Scientist: The target is a bacterial DUF4920 domain-containing protein.

Target sequence: MIKKSKWSNGLFNKVMVVLLILLTSTSCSSEGEKFGAPIDAKKGSAVTLNQIFINPAGYEGKNVIVESQAGQVCQTSGCWVMLTDGMNQLFVQFYSFTVRPPKGSTLRVQGVLKLQNKVPFLAGEGLEILR

Starting nanobody: QVQLVESGGGSVQAGGSLRLSCAASGVTISDYSMGWFRQAPGKQREFVAAIFVGDGDTYYADSVKGRFTITRDNAKNTMYLQMDSLKPEDTAVYYCNANYFFPRAGPYDYWGQGTQVTVSS

Predicted starting complex, target first:
């Protein structure tokens, strides 16, 4: 009775672990995922983080499209992400959707550039995970 | 400790009005971008309205523009959502949200517990 129980439990546990691993591995990719408003190049201009940080006031109130990497990401609610190019960090606050892109993923984000105490941040309207 | 507490939910007939409140403690709401989100059963949480830190610009979901108005009263540390011309499609749990970035301390976000709004035809 104990040997049959041990064999059955061991085999069942191995099958359950394999199934869980397969299920989790198929959900890892978020490449090509789109969130919020579709990115619209007629609405905003493509700019770099470096361009924004050289002259933040020149972009205040402008609709911009930024392609950069995900740095720190909100894990609790997905209401924000930090964009980084290694030298600059831009806080992106979402208000129409939530998203938790993988850290280091390449993002394309569109929104309105705003200042708080001369520090730029983006009111994110839409986001695409490129890779 | 930071708390956001929603109130003012309830049941109303289509065409009616409700006013939601979000009372904040442990934070000063004028330092935060504030917003309302809602979630109907079996649906994802969706944006309703926001009022941004700094310039105080407001944004509305297309489905509520012209019917809903977000405001804040800094003296009462309370944000409001005035909901007019309510429709059955507005039935959901409504959540308030506060979001904020300090360059040296990092980002913060807080959520309330939610308040139920039910609009019957």
């Amino acid at each position: 009775m104990i040997k049959k129980s041990k064999w059955s439990n061991g085999l069942f546990n191995k099958v359950m672990v394999v199934l869980l691993i397969l299920l989790t591995s198929t959900s890892c990719s978020s490449e090509g995922e789109k969130f919020g408003a579709p990115i619209d190049a007629k609405k905003g201009s493509a700019v770099t983080l470096n361009q924004i940080f050289i002259n933040p006031a020149g972009y205040e109130g402008k609709n911009v499209i930024v392609e950069s990497q995900a740095g720190q990401v909100c894990q609790t609610s997905g209401c924000w992400v930090m964009l980084t190019d290694g030298m600059n960090q831009l806080f992106v606050q979402f208000y129409s959707f939530t998203v938790r892109p993988p850290k280091g993923s390449t993002l394309r984000v569109q929104g309105v550039l705003k200042l708080q105490n001369k520090v730029p941040f983006l009111a994110g309207e839409g986001l695409e995970i490129l890779r | 400790q930071v708390q956001l507490v929603e109130s003012g939910g309830g049941s109303v007939q289509a065409g009616g009005s409700l006013r939601l409140s979000c009372a904040a403690s442990g934070v000063t709401i004028s330092d935060y971008s504030m917003g309302w989100f809602r979630q109907a059963p079996g649906k994802q949480r969706e944006f309703v309205a926001a009022i941004f830190v700094g310039d105080g610009d407001t944004y509305y979901a297309d489905s509520v523009k012209g019917r809903f108005t977000i405001t804040r009263d800094n003296a009462k540390n309370t944000m409001y959502l005035q909901m007019d011309s309510l429709k059955p499609e507005d039935t959901a749990v409504y959540y308030c949200n506060a979001n904020y970035f300090f360059p040296r301390a990092g980002p913060y976000d807080y959520w309330g517990q939610g308040t139920q709004v039910t609009v019957s035809s």

Colleague: All structures and changes in binding here are computational predictions, not experimental observations.

Scientist: The first trial is Y100L+F101Y in the binder's CDR3, numbering sequentially along each chain. What do the old residues touch?

Colleague: That's unknown, because the starting design has no reliable placement on the target. The variant is predicted to bind more weakly. Its placement is uncertain too, so contacts offer no explanation.

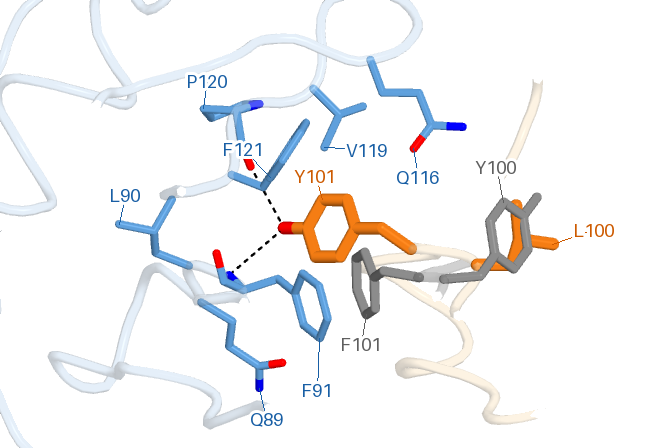
Y100L+F101Y near target Phe91, Gln116 and Phe121, with old side chains gray, new ones orange and target residues blue. Throughout, dashed lines are the polar contacts of just the one model drawn; the text counts only contacts that most of the models share.

Scientist: Y59F+F101G removes a hydroxyl in CDR2 and a whole side chain in CDR3. How does that compare?

Colleague: It scores below the starting design, still the incumbent. Neither residue has dependable contacts before or after.

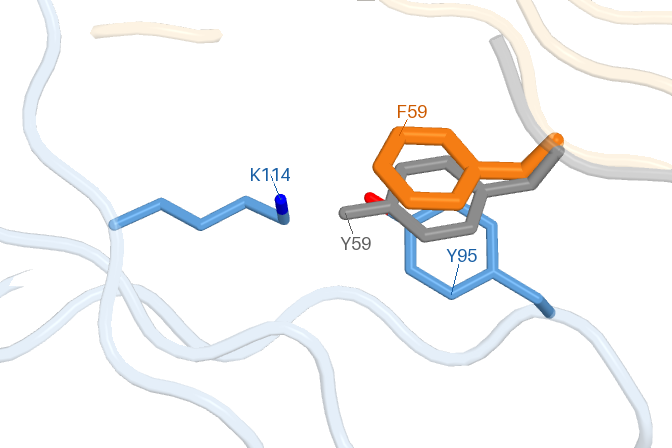
Y59F near target Tyr95 and Lys114, with the old binder overlaid on the new pose.

Scientist: What about S33D, putting a negative charge in CDR1?

Colleague: Predicted binding is weaker. Neither the serine nor the aspartate can be placed with confidence, so I can't say what the charge meets.

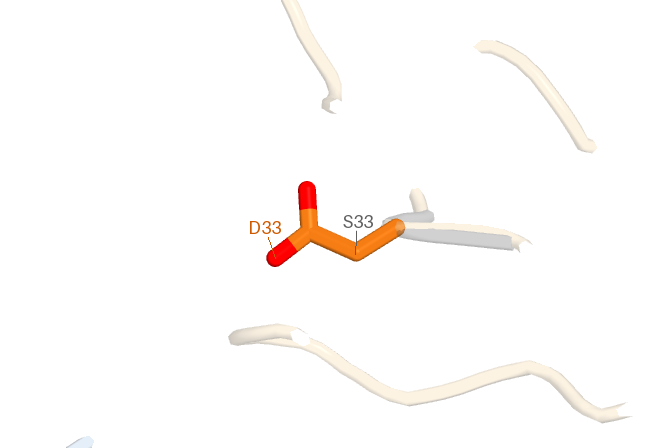
S33D, with the old binder overlaid on the new pose and no target residue close enough to draw.

Scientist: And P103S, exchanging a rigid CDR3 proline for serine?

Colleague: That scores below the incumbent. The loop may be more flexible, but with both poses in doubt the cause is unclear.

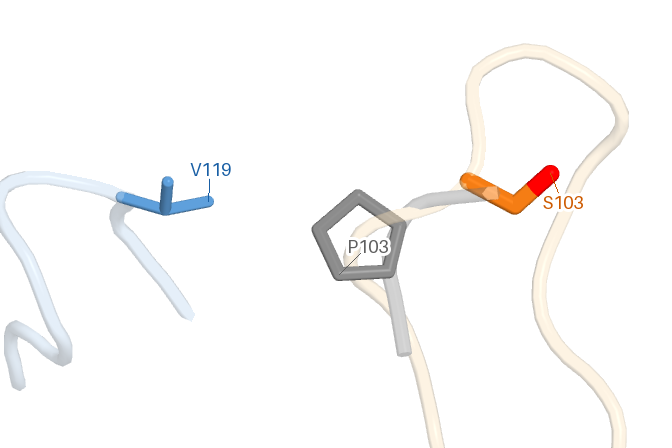
P103S beside target Val119.

Scientist: N99K+F101Q+P107I changes three CDR3 residues whose partners are unknown. What happens?

Colleague: It is predicted to bind more weakly. The pose stays unresolved, and this comparison can't separate the substitutions.

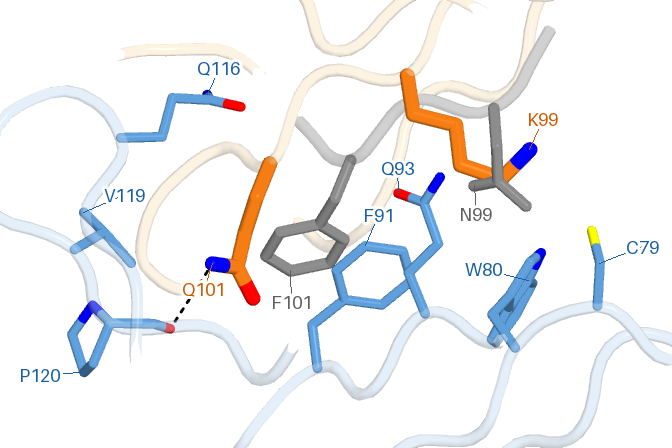
N99K and F101Q near target Trp80, Phe91 and Gln93.

Scientist: Y100S+F101V replaces two CDR3 aromatics with smaller residues. What does that do?

Colleague: Predicted binding is essentially unchanged, with no trustworthy pose before or after. The starting design remains the incumbent.

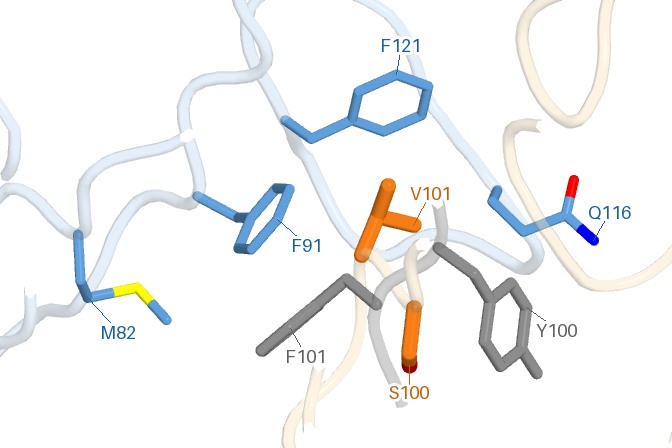
Y100S+F101V near target Met82, Phe91, Gln116 and Phe121.

Scientist: What about P107I alone, again from a proline with no known partner?

Colleague: It is predicted to bind more tightly and becomes the incumbent. There is now a credible pose, with binder Ile107 against target Gln72, Trp80, Met82 and Phe91. These strand residues offer a largely hydrophobic surface, which a branched nonpolar side chain probably covers well. Removing proline may also let the loop adjust. The earlier triple contained this substitution too, so N99K, F101Q or both apparently cancel its benefit.

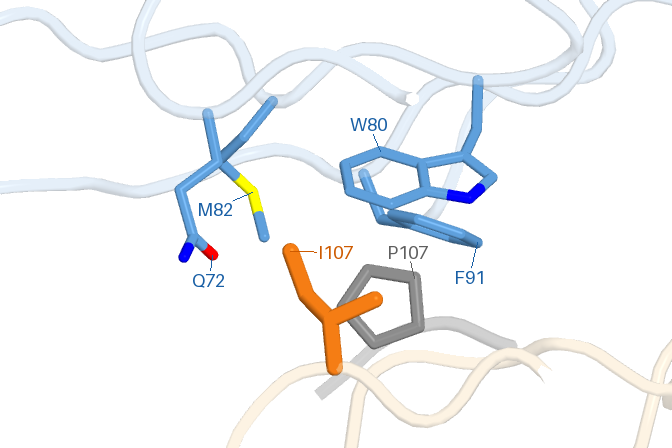
P107I beside target Gln72, Trp80, Met82 and Phe91.

Scientist: Next is D31Y+G54Y+P103Y, a tyrosine in each CDR. What do they replace?

Colleague: Binder Asp31 and Gly54 graze target Gln116, and binder Pro103 rests on target Val119. Predicted binding is much weaker, and the pose becomes unreliable again. The rings may be too bulky, or the loops may need their glycine or proline, but no single substitution can be blamed.

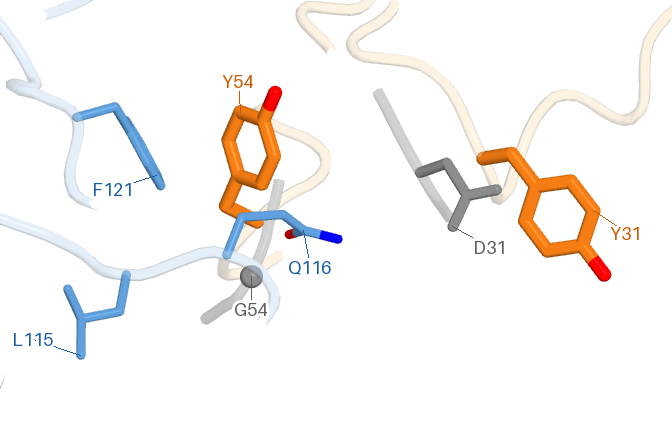
D31Y and G54Y near target Leu115, Gln116 and Phe121.

Scientist: And N99I, in CDR3?

Colleague: Binder Asn99 lies against target Trp80. The variant scores above the incumbent and replaces it. Ile99 keeps that contact and reaches target Phe91, although binder Tyr100 loses Phe91 and Ile107 loses target Gln72. A hydrocarbon side chain likely suits these aromatic rings better than a polar amide. That would also fit the earlier result with lysine here, though it wasn't tested alone.

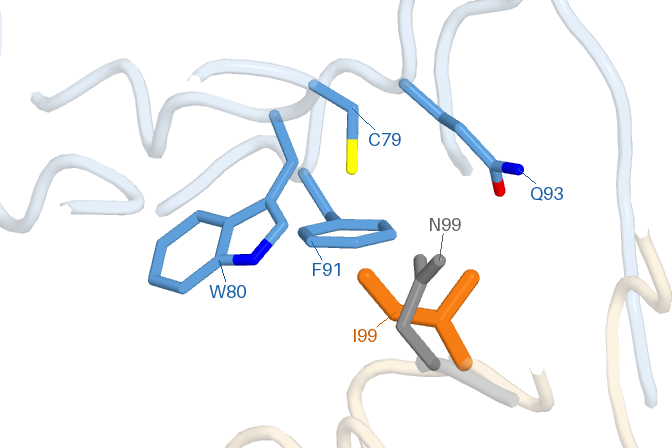
N99I among target Cys79, Trp80, Phe91 and Gln93.

Scientist: What about S30G+D31R in CDR1?

Colleague: Both old residues only brush target Gln116. The variant is predicted to bind more weakly. Gly30 has no consistent contact, while Arg31 hydrogen-bonds to Gln116 through the backbone. Such a bond needn't depend on arginine, and it may not offset a looser loop or the reversed charge.

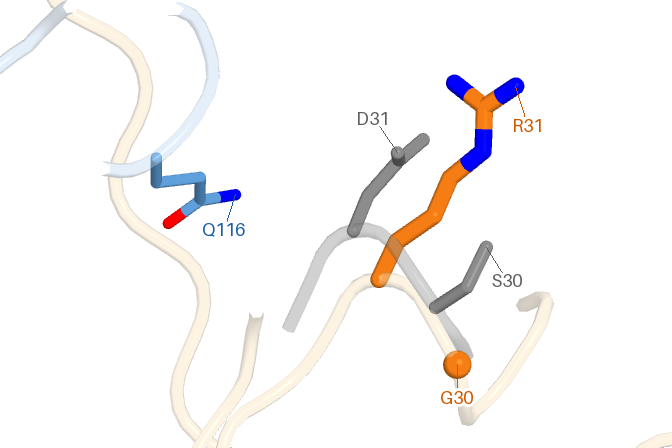
S30G+D31R beside target Gln116.

Scientist: D57A+Y100R+F102L spans CDR2 and CDR3. What are those residues doing beforehand?

Colleague: Binder Asp57 forms a salt bridge with target Lys114, Tyr100 leans on target Gln116 and Phe121, and Phe102 has no stable partner. Predicted binding is stronger, so all three carry forward. Yet Ala57 only skims Lys114, and neither Arg100 nor Leu102 holds a contact. The contacts don't explain the gain, though they suggest that this salt bridge and the tyrosine are dispensable.

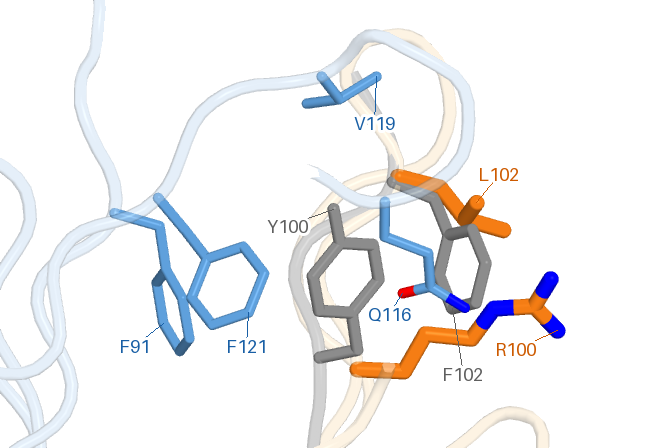
Y100R and F102L near target Phe91, Gln116, Val119 and Phe121.

Scientist: Then S33N+F101Y, in CDR1 and CDR3?

Colleague: Binder Ser33 hydrogen-bonds to target Gln93, and Phe101 sits against target Met82 and Phe91. The pair is predicted to bind more tightly, making a new incumbent. Asn33 keeps the bond and also nestles against Gln93 and target Phe121. Tyr101 keeps its neighbors and adds target Val119, while binder Asp55 loses some packing against target Lys114.

Both slightly larger side chains may fill space while preserving the old chemistry, but neither earns the credit alone. F101Y also appeared in the weaker-scoring first trial, so its companions and background may matter.

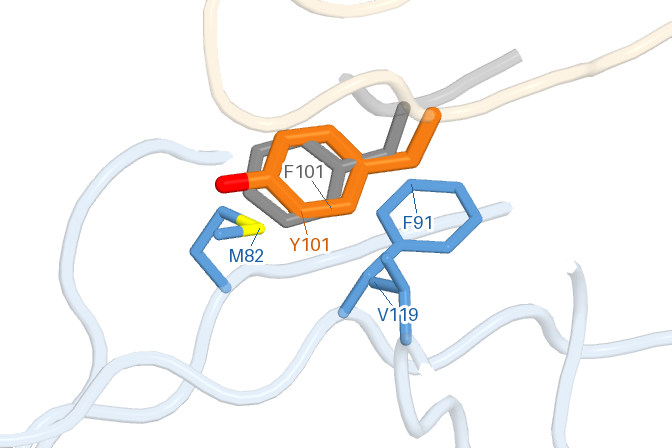
F101Y beside target Met82, Phe91 and Val119.

Scientist: What does D55S do in CDR2?

Colleague: Binder Asp55 makes a salt bridge with target Lys114. With serine there, predicted binding is weaker. Ser55 has no lasting contact, and the lost charge pairing is the likely cause. With Asp57 already gone, this aspartate may be the lysine's main remaining partner.

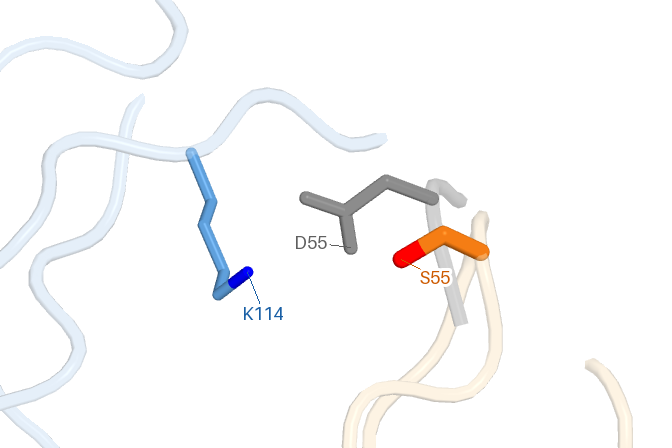
D55S beside target Lys114.

Scientist: And V53N, in the same loop?

Colleague: Binder Val53 fits against target Gln116 and Phe121. The variant scores below the incumbent. Asn53 hydrogen-bonds to Gln116 but gives up the valine's packing. Elsewhere, binder Phe37 gains target Ser77, but Asp31 loses its backbone bond to Gln116, Phe52 loses target Ala123, and Ile99 loses target Gln93. The new bond probably can't repay the lost nonpolar fit and the disturbance around it.

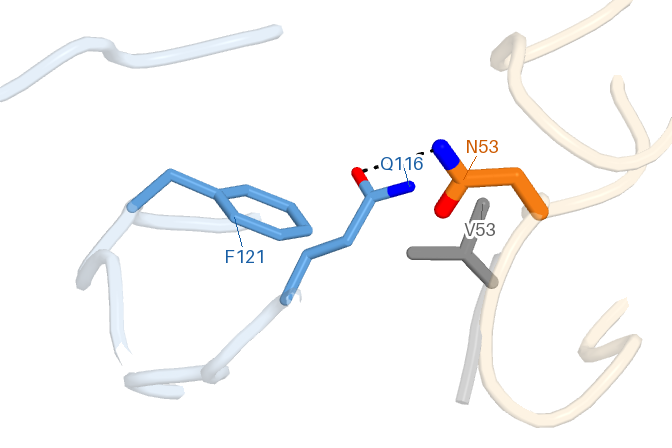
V53N beside target Gln116 and Phe121.

Scientist: What about F52Y+Y59M, also in CDR2?

Colleague: Binder Phe52 contacts target Tyr95, Lys114, Phe121 and Ala123, while Tyr59 just reaches Lys114 and Ala123. The variant is predicted to bind more tightly and becomes the incumbent. Tyr52 keeps the ring's contacts and adds target Gln93, which binder Ile99 loses. Met59 lightly touches target Tyr95 and Ser96. The tyrosine plausibly extends an already snug fit toward a polar neighbor, but the methionine could contribute too.

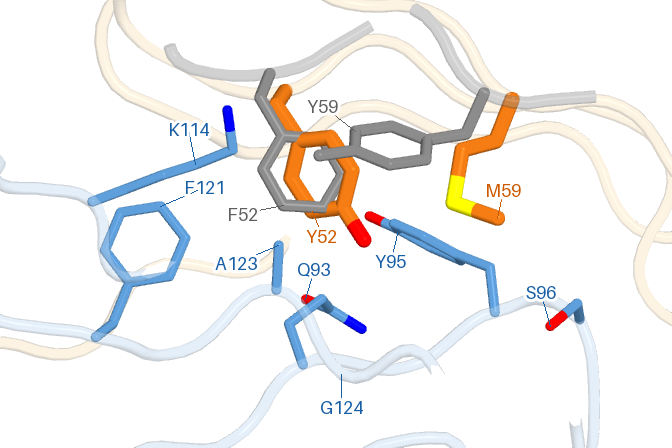
F52Y+Y59M near target Gln93, Tyr95, Ser96, Lys114, Phe121 and Ala123.

Scientist: Which design comes out best overall?

Colleague: That one, carrying S33N+F52Y+D57A+Y59M+N99I+Y100R+F101Y+F102L+P107I. It is predicted to bind far more tightly than the start, with a confidently modelled interface.

Final sequence: QVQLVESGGGSVQAGGSLRLSCAASGVTISDYNMGWFRQAPGKQREFVAAIYVGDGATMYADSVKGRFTITRDNAKNTMYLQMDSLKPEDTAVYYCNAIRYLPRAGIYDYWGQGTQVTVSS

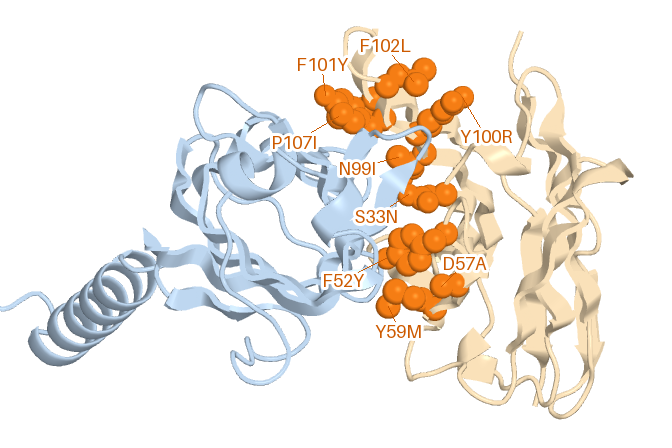
The final complex, with the target pale blue, the binder pale orange and side chains that differ from the start as orange spheres.

Scientist: So what does this target want from a binder?

Colleague: The predictions favor hydrophobic cover for target Trp80, Met82, Phe91 and Val119. Branched nonpolar side chains at binder 99 and 107 have the clearest support, since each was tested alone. They work alongside an aromatic at 101 and Pro103, while binder Asp109 hydrogen-bonds to Trp80.

In CDR2, the predictions favor an aromatic at 52 spanning target Tyr95 and Phe121, a nonpolar valine at 53, and an acid at 55 for target Lys114. CDR1 supplies hydrogen bonds, from binder Asn33 to target Gln93 and through the backbone from Asp31 to target Gln116. Binder Ala50 and framework Phe37, Phe47 and Trp111 complete the interface against the target loops bearing Ser77, Cys79, Tyr95 and Ser96.

The predictions discourage removing the charge at binder 55, trading the packing at 53 for a hydrogen bond, keeping a polar amide at 99, or adding bulky rings at 31, 54 and 103 together.